Researcher: The target is a DUF2239 domain-containing protein from Deinococcus.

Target sequence: MSTYTAFLGQARLITAPLPELLGEVKRHLDAAGEALPLLIFDDRSGEPVDFNFQGSLAQVLARHLPPDPAPLGKAPEGREVRLLPRQWAWLDAQPGGASAALRRMVDEQRKTGAGRERARLATEATSRFLTTLAGELDGLEDVQRALYAKDRARFEALLFASSWPEGISAHALYLAQPAFGED

Starting binder sequence: MSEEEERERERRRYEGKLEDVRQMIEITEDFIKRMQNPWLKEFFKKLYEKFKERERKYEWILKFIYP

This is the structural model for those sequences.
Amino acid sequence: MSTYTAFLGQARLITAPLPELLGEVKRHLDAAGEALPLLIFDDRSGEPVDFNFQGSLAQVLARHLPPDPAPLGKAPEGREVRLLPRQWAWLDAQPGGASAALRRMVDEQRKTGAGRERARLATEATSRFLTTLAGELDGLEDVQRALYAKDRARFEALLFASSWPEGISAHALYLAQPAFGED
Amino acid sequence: MSEEEERERERRRYEGKLEDVRQMIEITEDFIKRMQNPWLKEFFKKLYEKFKERERKYEWILKFIYP
């Protein structure tokens, strides 16, 4: 489940799926009655997100959540794909025919590359978050270098030895977990 | 021998710092272009100015301290 994270200044307010995050942030904004130093990140990309909190909570949710899924029976399960005649001939000759062969091949490709892609995306997300919210903190450049070098021990040591706000360090560790892989 | 090695290590260190801050500048420029909220734009403009100041500092060090 993908998460979003809201910071008030340097303090992490909430990490949650989007509907819960929007609700909690809206409650804080309404209670404050004034502008807050709010930054919200999409944790998959590490990018800041510019939500519009005007109006009621219901209006905020309608504005920023995806619409209801298409009615049942309207989601296409098949789509036209054009391949070369030699490719179709090969696919048709596979066990179970072309459709079964394509499903197996797609599943295998997704599985093979998923770990490396997840690591790459996590590295980028962590770097963007750090640039945005840790940009003026001492040691940021060393932390970023350890991240890109895939040096978990150094990355963690630098964060724990730092005088950084706890929420920033904790969130950097949260975002970076897939970047190092699990042994 | 060790003094020359120490200077070369420091030069490479600052060259790395300069490269890193330039990457952060690019990221920040992209965010300034994409944000529509004026408060967010101003936040990223201030961050950009801090990174530019750091860039100038590293450029000066590489030019005059570790040429």

Modeller: Every structure and binding effect discussed here is predicted by computation, not measured.

Researcher: The first mutant combines Q23→H and F43→Y. Binder Q23 grazes target Y148, and F43 rests on target L39. True or false: the pair would boost predicted affinity.

Modeller: True, predicted affinity goes up, and this becomes the baseline. H23 only brushes target S127 and Y148. Y43 keeps the L39 contact and adds a hydrogen bond to the target backbone at T132. That bond is a plausible cause, but the mutations arrive together, so neither can take the credit.

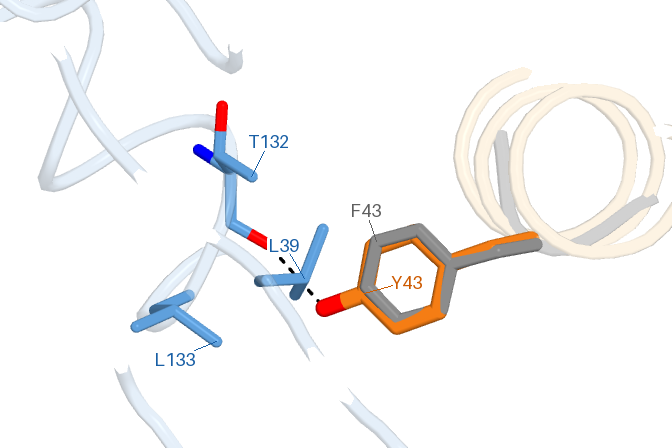
F43→Y beside target L39, T132 and L133, with the old side chain gray, the new one orange and target residues blue. These views use one predicted model apiece and draw its polar contacts as dashes; a bond that most other predictions lack is treated as absent in the text.

Researcher: Next is Y43→H, replacing that tyrosine against target L39 and T132. Would it outcompete the baseline?

Modeller: No, it is predicted to lose badly, so Y43 stays. The mutant has no reliable bound arrangement, leaving no contacts to interpret. Perhaps this baseline depends on the larger ring's packing.

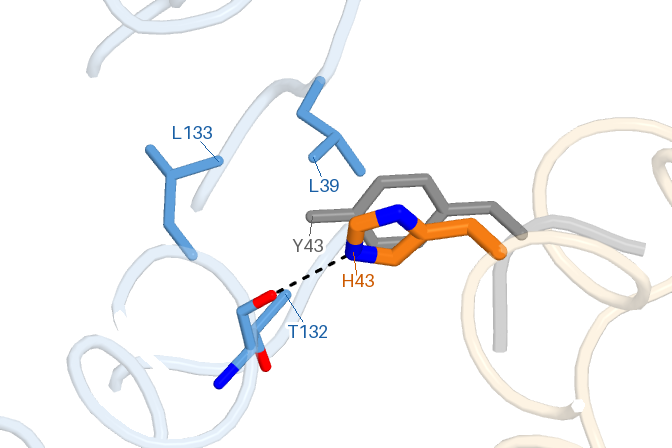
Y43→H near target L39, T132 and L133.

Researcher: Binder R34 forms a salt bridge with target E47. In which direction does R34→I, together with Y43→F at the L39 and T132 site, push binding?

Modeller: Steeply downward in the prediction, and both are dropped. Again the binder cannot be placed with confidence. Isoleucine cannot form the salt bridge and phenylalanine lacks the hydrogen-bonding hydroxyl, but either loss, or both, could be responsible.

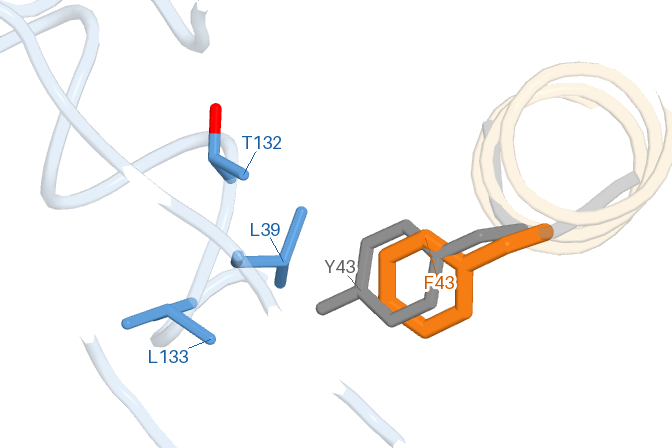
Y43→F, with the mutant overlaid on the earlier design's pose, near target L39, T132 and L133.

Researcher: Binder L40, in the second helix, lies against target D50. True or false: L40→I would raise affinity.

Modeller: True, modelled affinity rises, and I40 joins the baseline. It packs against target L39, while binder M35 gains contact with target P48. Isoleucine branches closer to the backbone than leucine, which may seat these nonpolar groups more snugly.

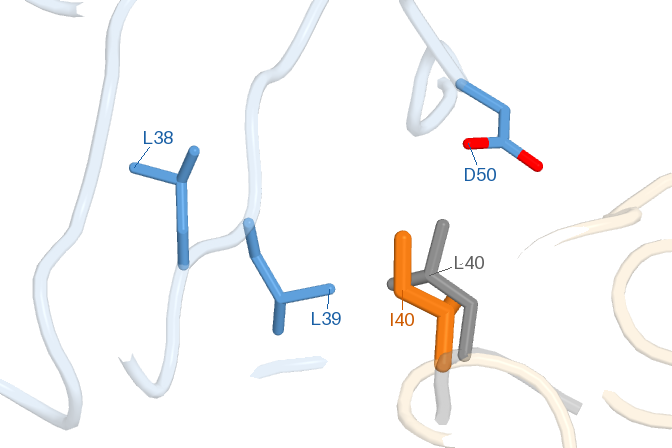
L40→I among target L38, L39 and D50.

Researcher: Further along that helix, L47 sits on target T132. Would an L47→Q mutant beat the baseline?

Modeller: No, it is expected to lose by a wide margin, so leucine remains. Q47 hydrogen bonds to the T132 backbone, but binder I27 loses its packing on target T131. The new bond probably cannot repay the cost of putting a polar amide where leucine made hydrophobic contact.

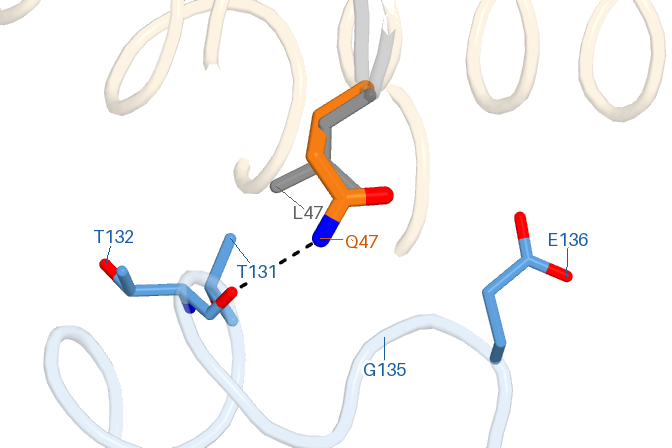
L47→Q with target T131, T132, G135 and E136.

Researcher: F31, in the binder's first helix, nestles against target E47, P48 and R128. Which way does F31→K move binding?

Modeller: Far downward, by prediction, and F31 is kept. No dependable pose emerges. Lysine might pair with E47, but it would also bring positive charge near R128 and remove a broad ring that likely anchors this patch.

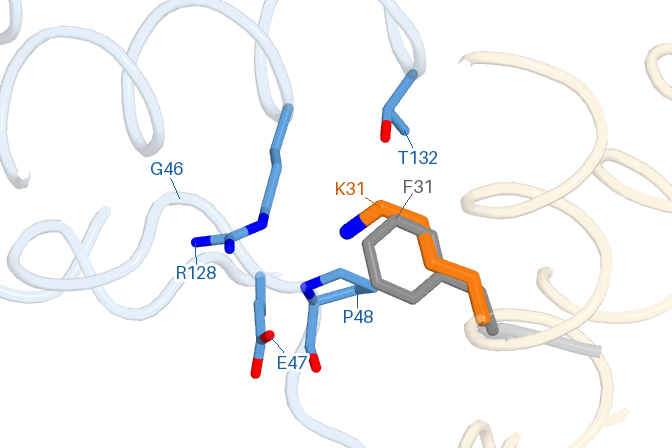
F31→K, with the mutant overlaid on the earlier design's pose, near target G46, E47, P48, R128 and T132.

Researcher: Binder D20 makes a salt bridge with target R145. True or false: D20→A would strengthen binding.

Modeller: True, predicted affinity climbs substantially, making this the new baseline. A20 packs on target E141. Binder K17 gains a salt bridge with target D142, H23 settles onto Y148, and M24 reaches E141. Meanwhile, binder Q36 and N37 lose their backbone hydrogen bonds to target D50, and I40 leaves L39. The aspartate may have been repelled by E141 despite its salt bridge, so a small neutral residue could let the helix sit closer.

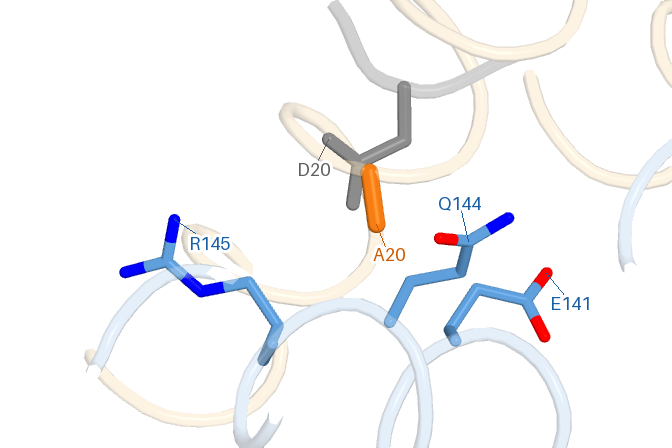
D20→A facing target E141, Q144 and R145.

Researcher: Now R34→L alone, at the arginine paired with target E47. Would this mutant outcompete the baseline?

Modeller: Plausibly not; they look evenly matched in the prediction, and R34 stays. L34 only skims target R82, L83 and L84. The salt bridge goes, but so does an unfavorable approach of binder D30 to E47, so the effects may cancel. The bridge seems dispensable here, though that doesn't settle the earlier R34→I pair, made on a different baseline.

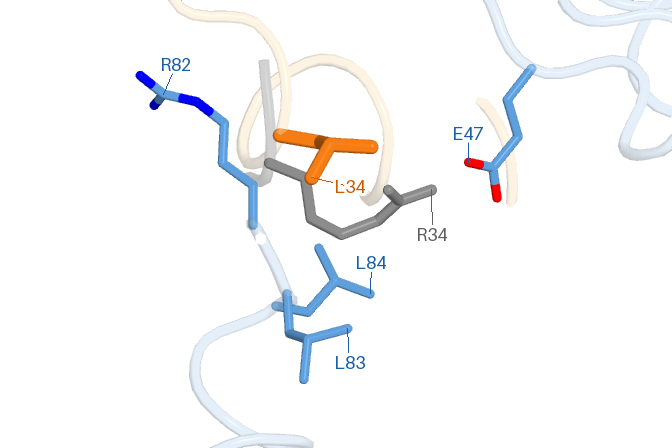
R34→L with target E47, R82, L83 and L84.

Researcher: Binder M24 touches target T131, L140, E141 and Q144, while F51 covers T131, G135 and L140. Where do M24→T and F51→Q together send binding?

Modeller: Sharply downward in the model, so neither is retained. T24 holds only T131, and Q51 hardly reaches it. Binder D30 moves away from target E47, but that evidently doesn't compensate. Smaller, more polar side chains probably leave the patch around L140 poorly covered, though their shares of the loss are unknown.

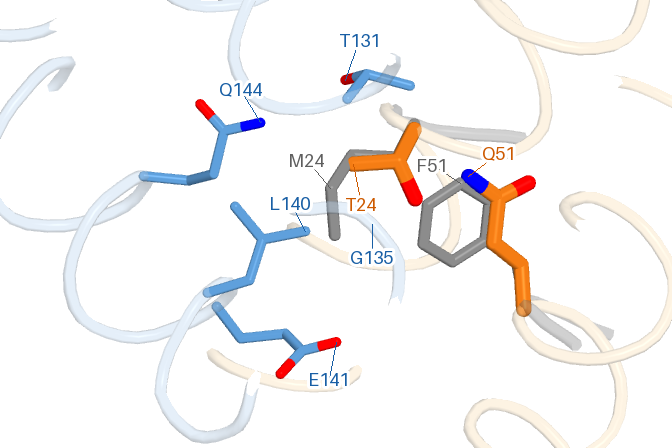
M24→T and F51→Q around target T131, G135, L140, E141 and Q144.

Researcher: Binder F44 leans on target P48 and T132. True or false: F44→L would improve affinity.

Modeller: False; computed affinity stays about level, and the baseline keeps F44. L44 makes only glancing contact with T132, but binder I40 regains target L39. That neighboring packing may make up for the missing ring.

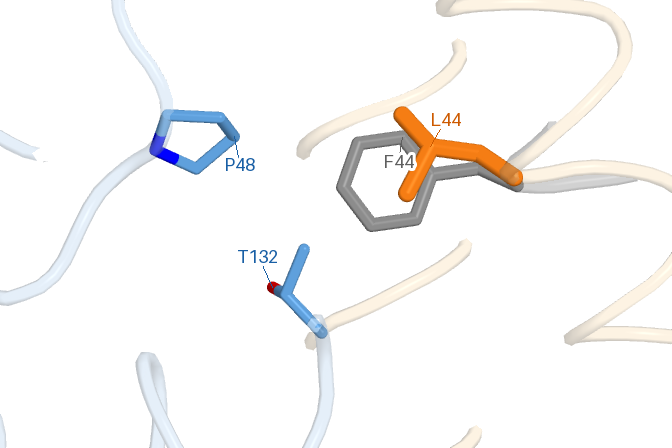
F44→L next to target P48 and T132.

Researcher: Take M24→H with R54→A. The methionine spans target T131, L140, E141 and Q144, and the arginine bonds to the G135 backbone and pairs with E141. Would this mutant win against the baseline?

Modeller: No, it is predicted to fall far behind and is discarded. H24 packs and hydrogen bonds with T131 alone, and A54 has no lasting contact. Binder K17 switches from target D142 to E141, A20 loses E141, and H23 loses a hydrogen bond to Y148. Binder Q36 and N37 recover their backbone bonds to target D50. This suggests a partial reversal of the shift seen with D20→A, which cannot be pinned on either mutation alone.

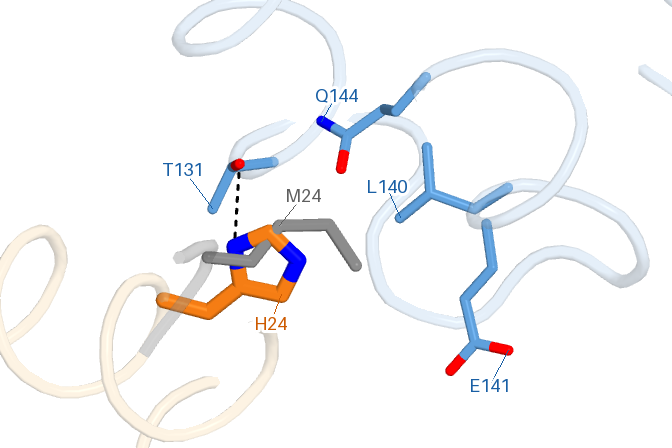
M24→H beside target T131, L140, E141 and Q144.

Researcher: Y43→H comes up again, now with I40 and A20 present. The tyrosine packs on target L39 and T132 and bonds to the T132 backbone. In which direction does it push binding?

Modeller: Nowhere; predicted binding roughly stays put, and Y43 is retained. H43 preserves the hydrogen bond but not the packing, and binder F51 slips off target L140. The same mutation was very costly before, so the improved interface elsewhere may now make the tyrosine's packing less necessary.

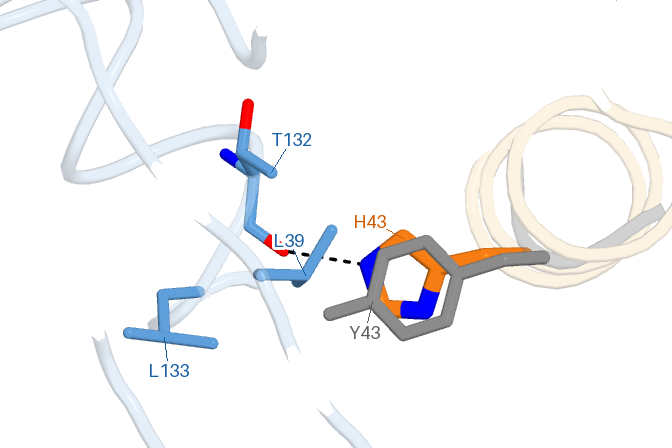
Y43→H in the later baseline, with target L39, T132 and L133.

Researcher: Binder I40 now rests on target D50, and Y43 still engages L39 and T132. True or false: I40→P with Y43→R would boost affinity.

Modeller: False; modelled affinity goes down, and the baseline stands. Both new residues pack on L39, and R43 keeps the T132 backbone bond. Binder M35 and Q36 also gain contacts with D50, so the contacts don't explain the decline. Proline might strain the early part of the helix, but arginine could also be at fault.

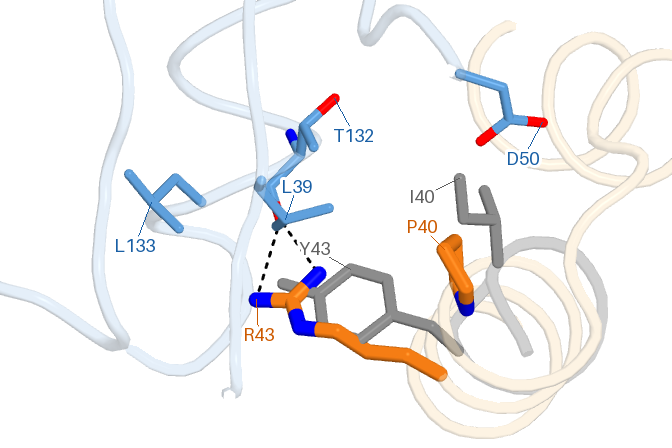
I40→P and Y43→R near target L39, D50, T132 and L133.

Researcher: Binder V21 just brushes target E141, while F51 lies across T131, G135 and L140. Would V21→N with F51→I outcompete the baseline?

Modeller: No, it is expected to lose heavily, and neither mutation carries forward. N21 remains marginal at E141, and I51 scarcely touches G135. Binder R54 gains packing on E141, but M24 loses Q144. Isoleucine probably cannot cover the surface that the flat ring does, although asparagine may also hurt by being less suited to a helix.

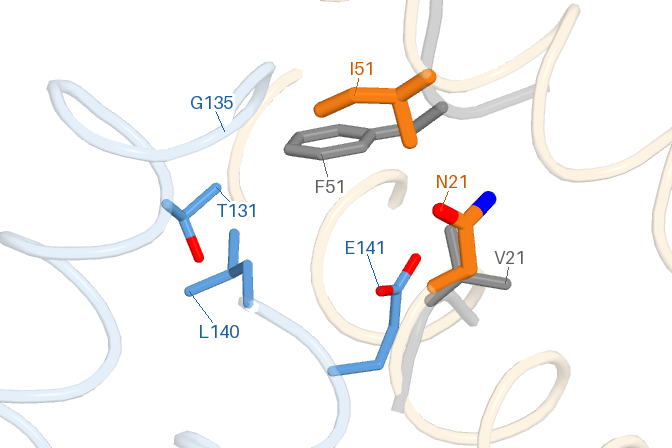
V21→N and F51→I with target T131, G135, L140 and E141.

Researcher: Binder K17 packs on target E141 and forms a salt bridge with D142. Which way does K17→R push binding?

Modeller: Neither way to speak of in the prediction, so K17 stays. R17 makes the same contacts, and binder V21 gains packing on E141. Either positive side chain seems to suit this acidic spot.

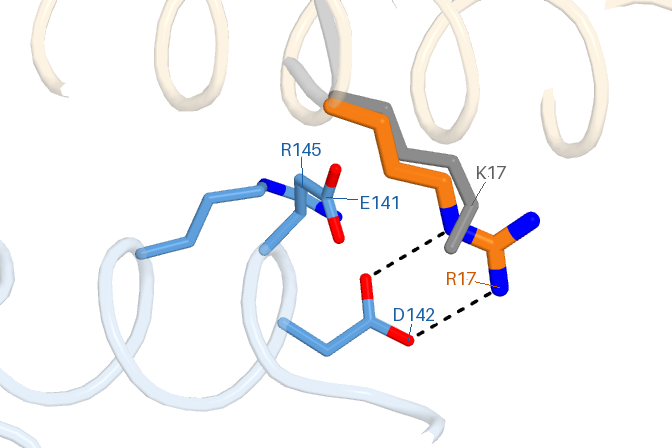
K17→R facing target E141, D142 and R145.

Researcher: Which design comes out best overall?

Modeller: The one carrying D20→A, Q23→H, L40→I and F43→Y. It has a confidently modelled interface and is predicted to bind much better than the start.

Final binder sequence: MSEEEERERERRRYEGKLEAVRHMIEITEDFIKRMQNPWIKEYFKKLYEKFKERERKYEWILKFIYP

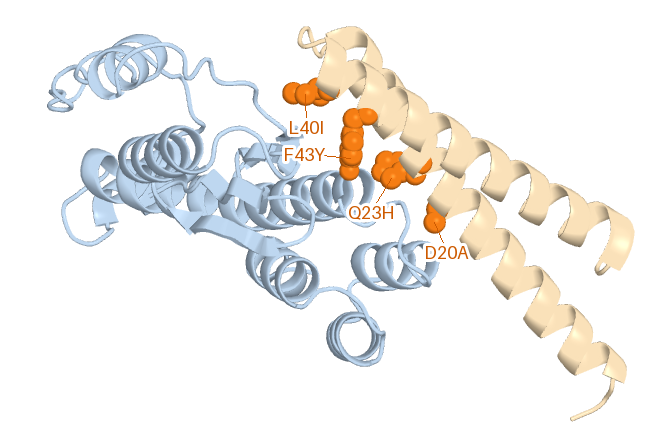
The final complex, with the target pale blue, the binder pale orange and side chains that differ from the start as orange spheres.

Researcher: What does this target want from a binder?

Modeller: The predictions favor hydrophobic packing at the center: binder F31 against target P48 and R128, and L47 on T132. M24 and F51 over T131 and L140 also look important, though they were only changed in paired mutants.

Around that core, the models favor a small neutral residue at binder position 20 and isoleucine over leucine at 40. Position 43 appears suited to a side chain that can hydrogen bond to the target's T132 backbone, with tyrosine the most dependable. Lysine or arginine at 17 complements target D142, and the best design keeps R54 paired with E141 and H23 against Y148. Binder positions 34 and 44 tolerate leucine without predicted gain.

The predictions argue against aspartate at 20, against polar or charged replacements in the core even when they offer a new hydrogen bond, and, more tentatively, against shrinking F51 or putting proline at 40.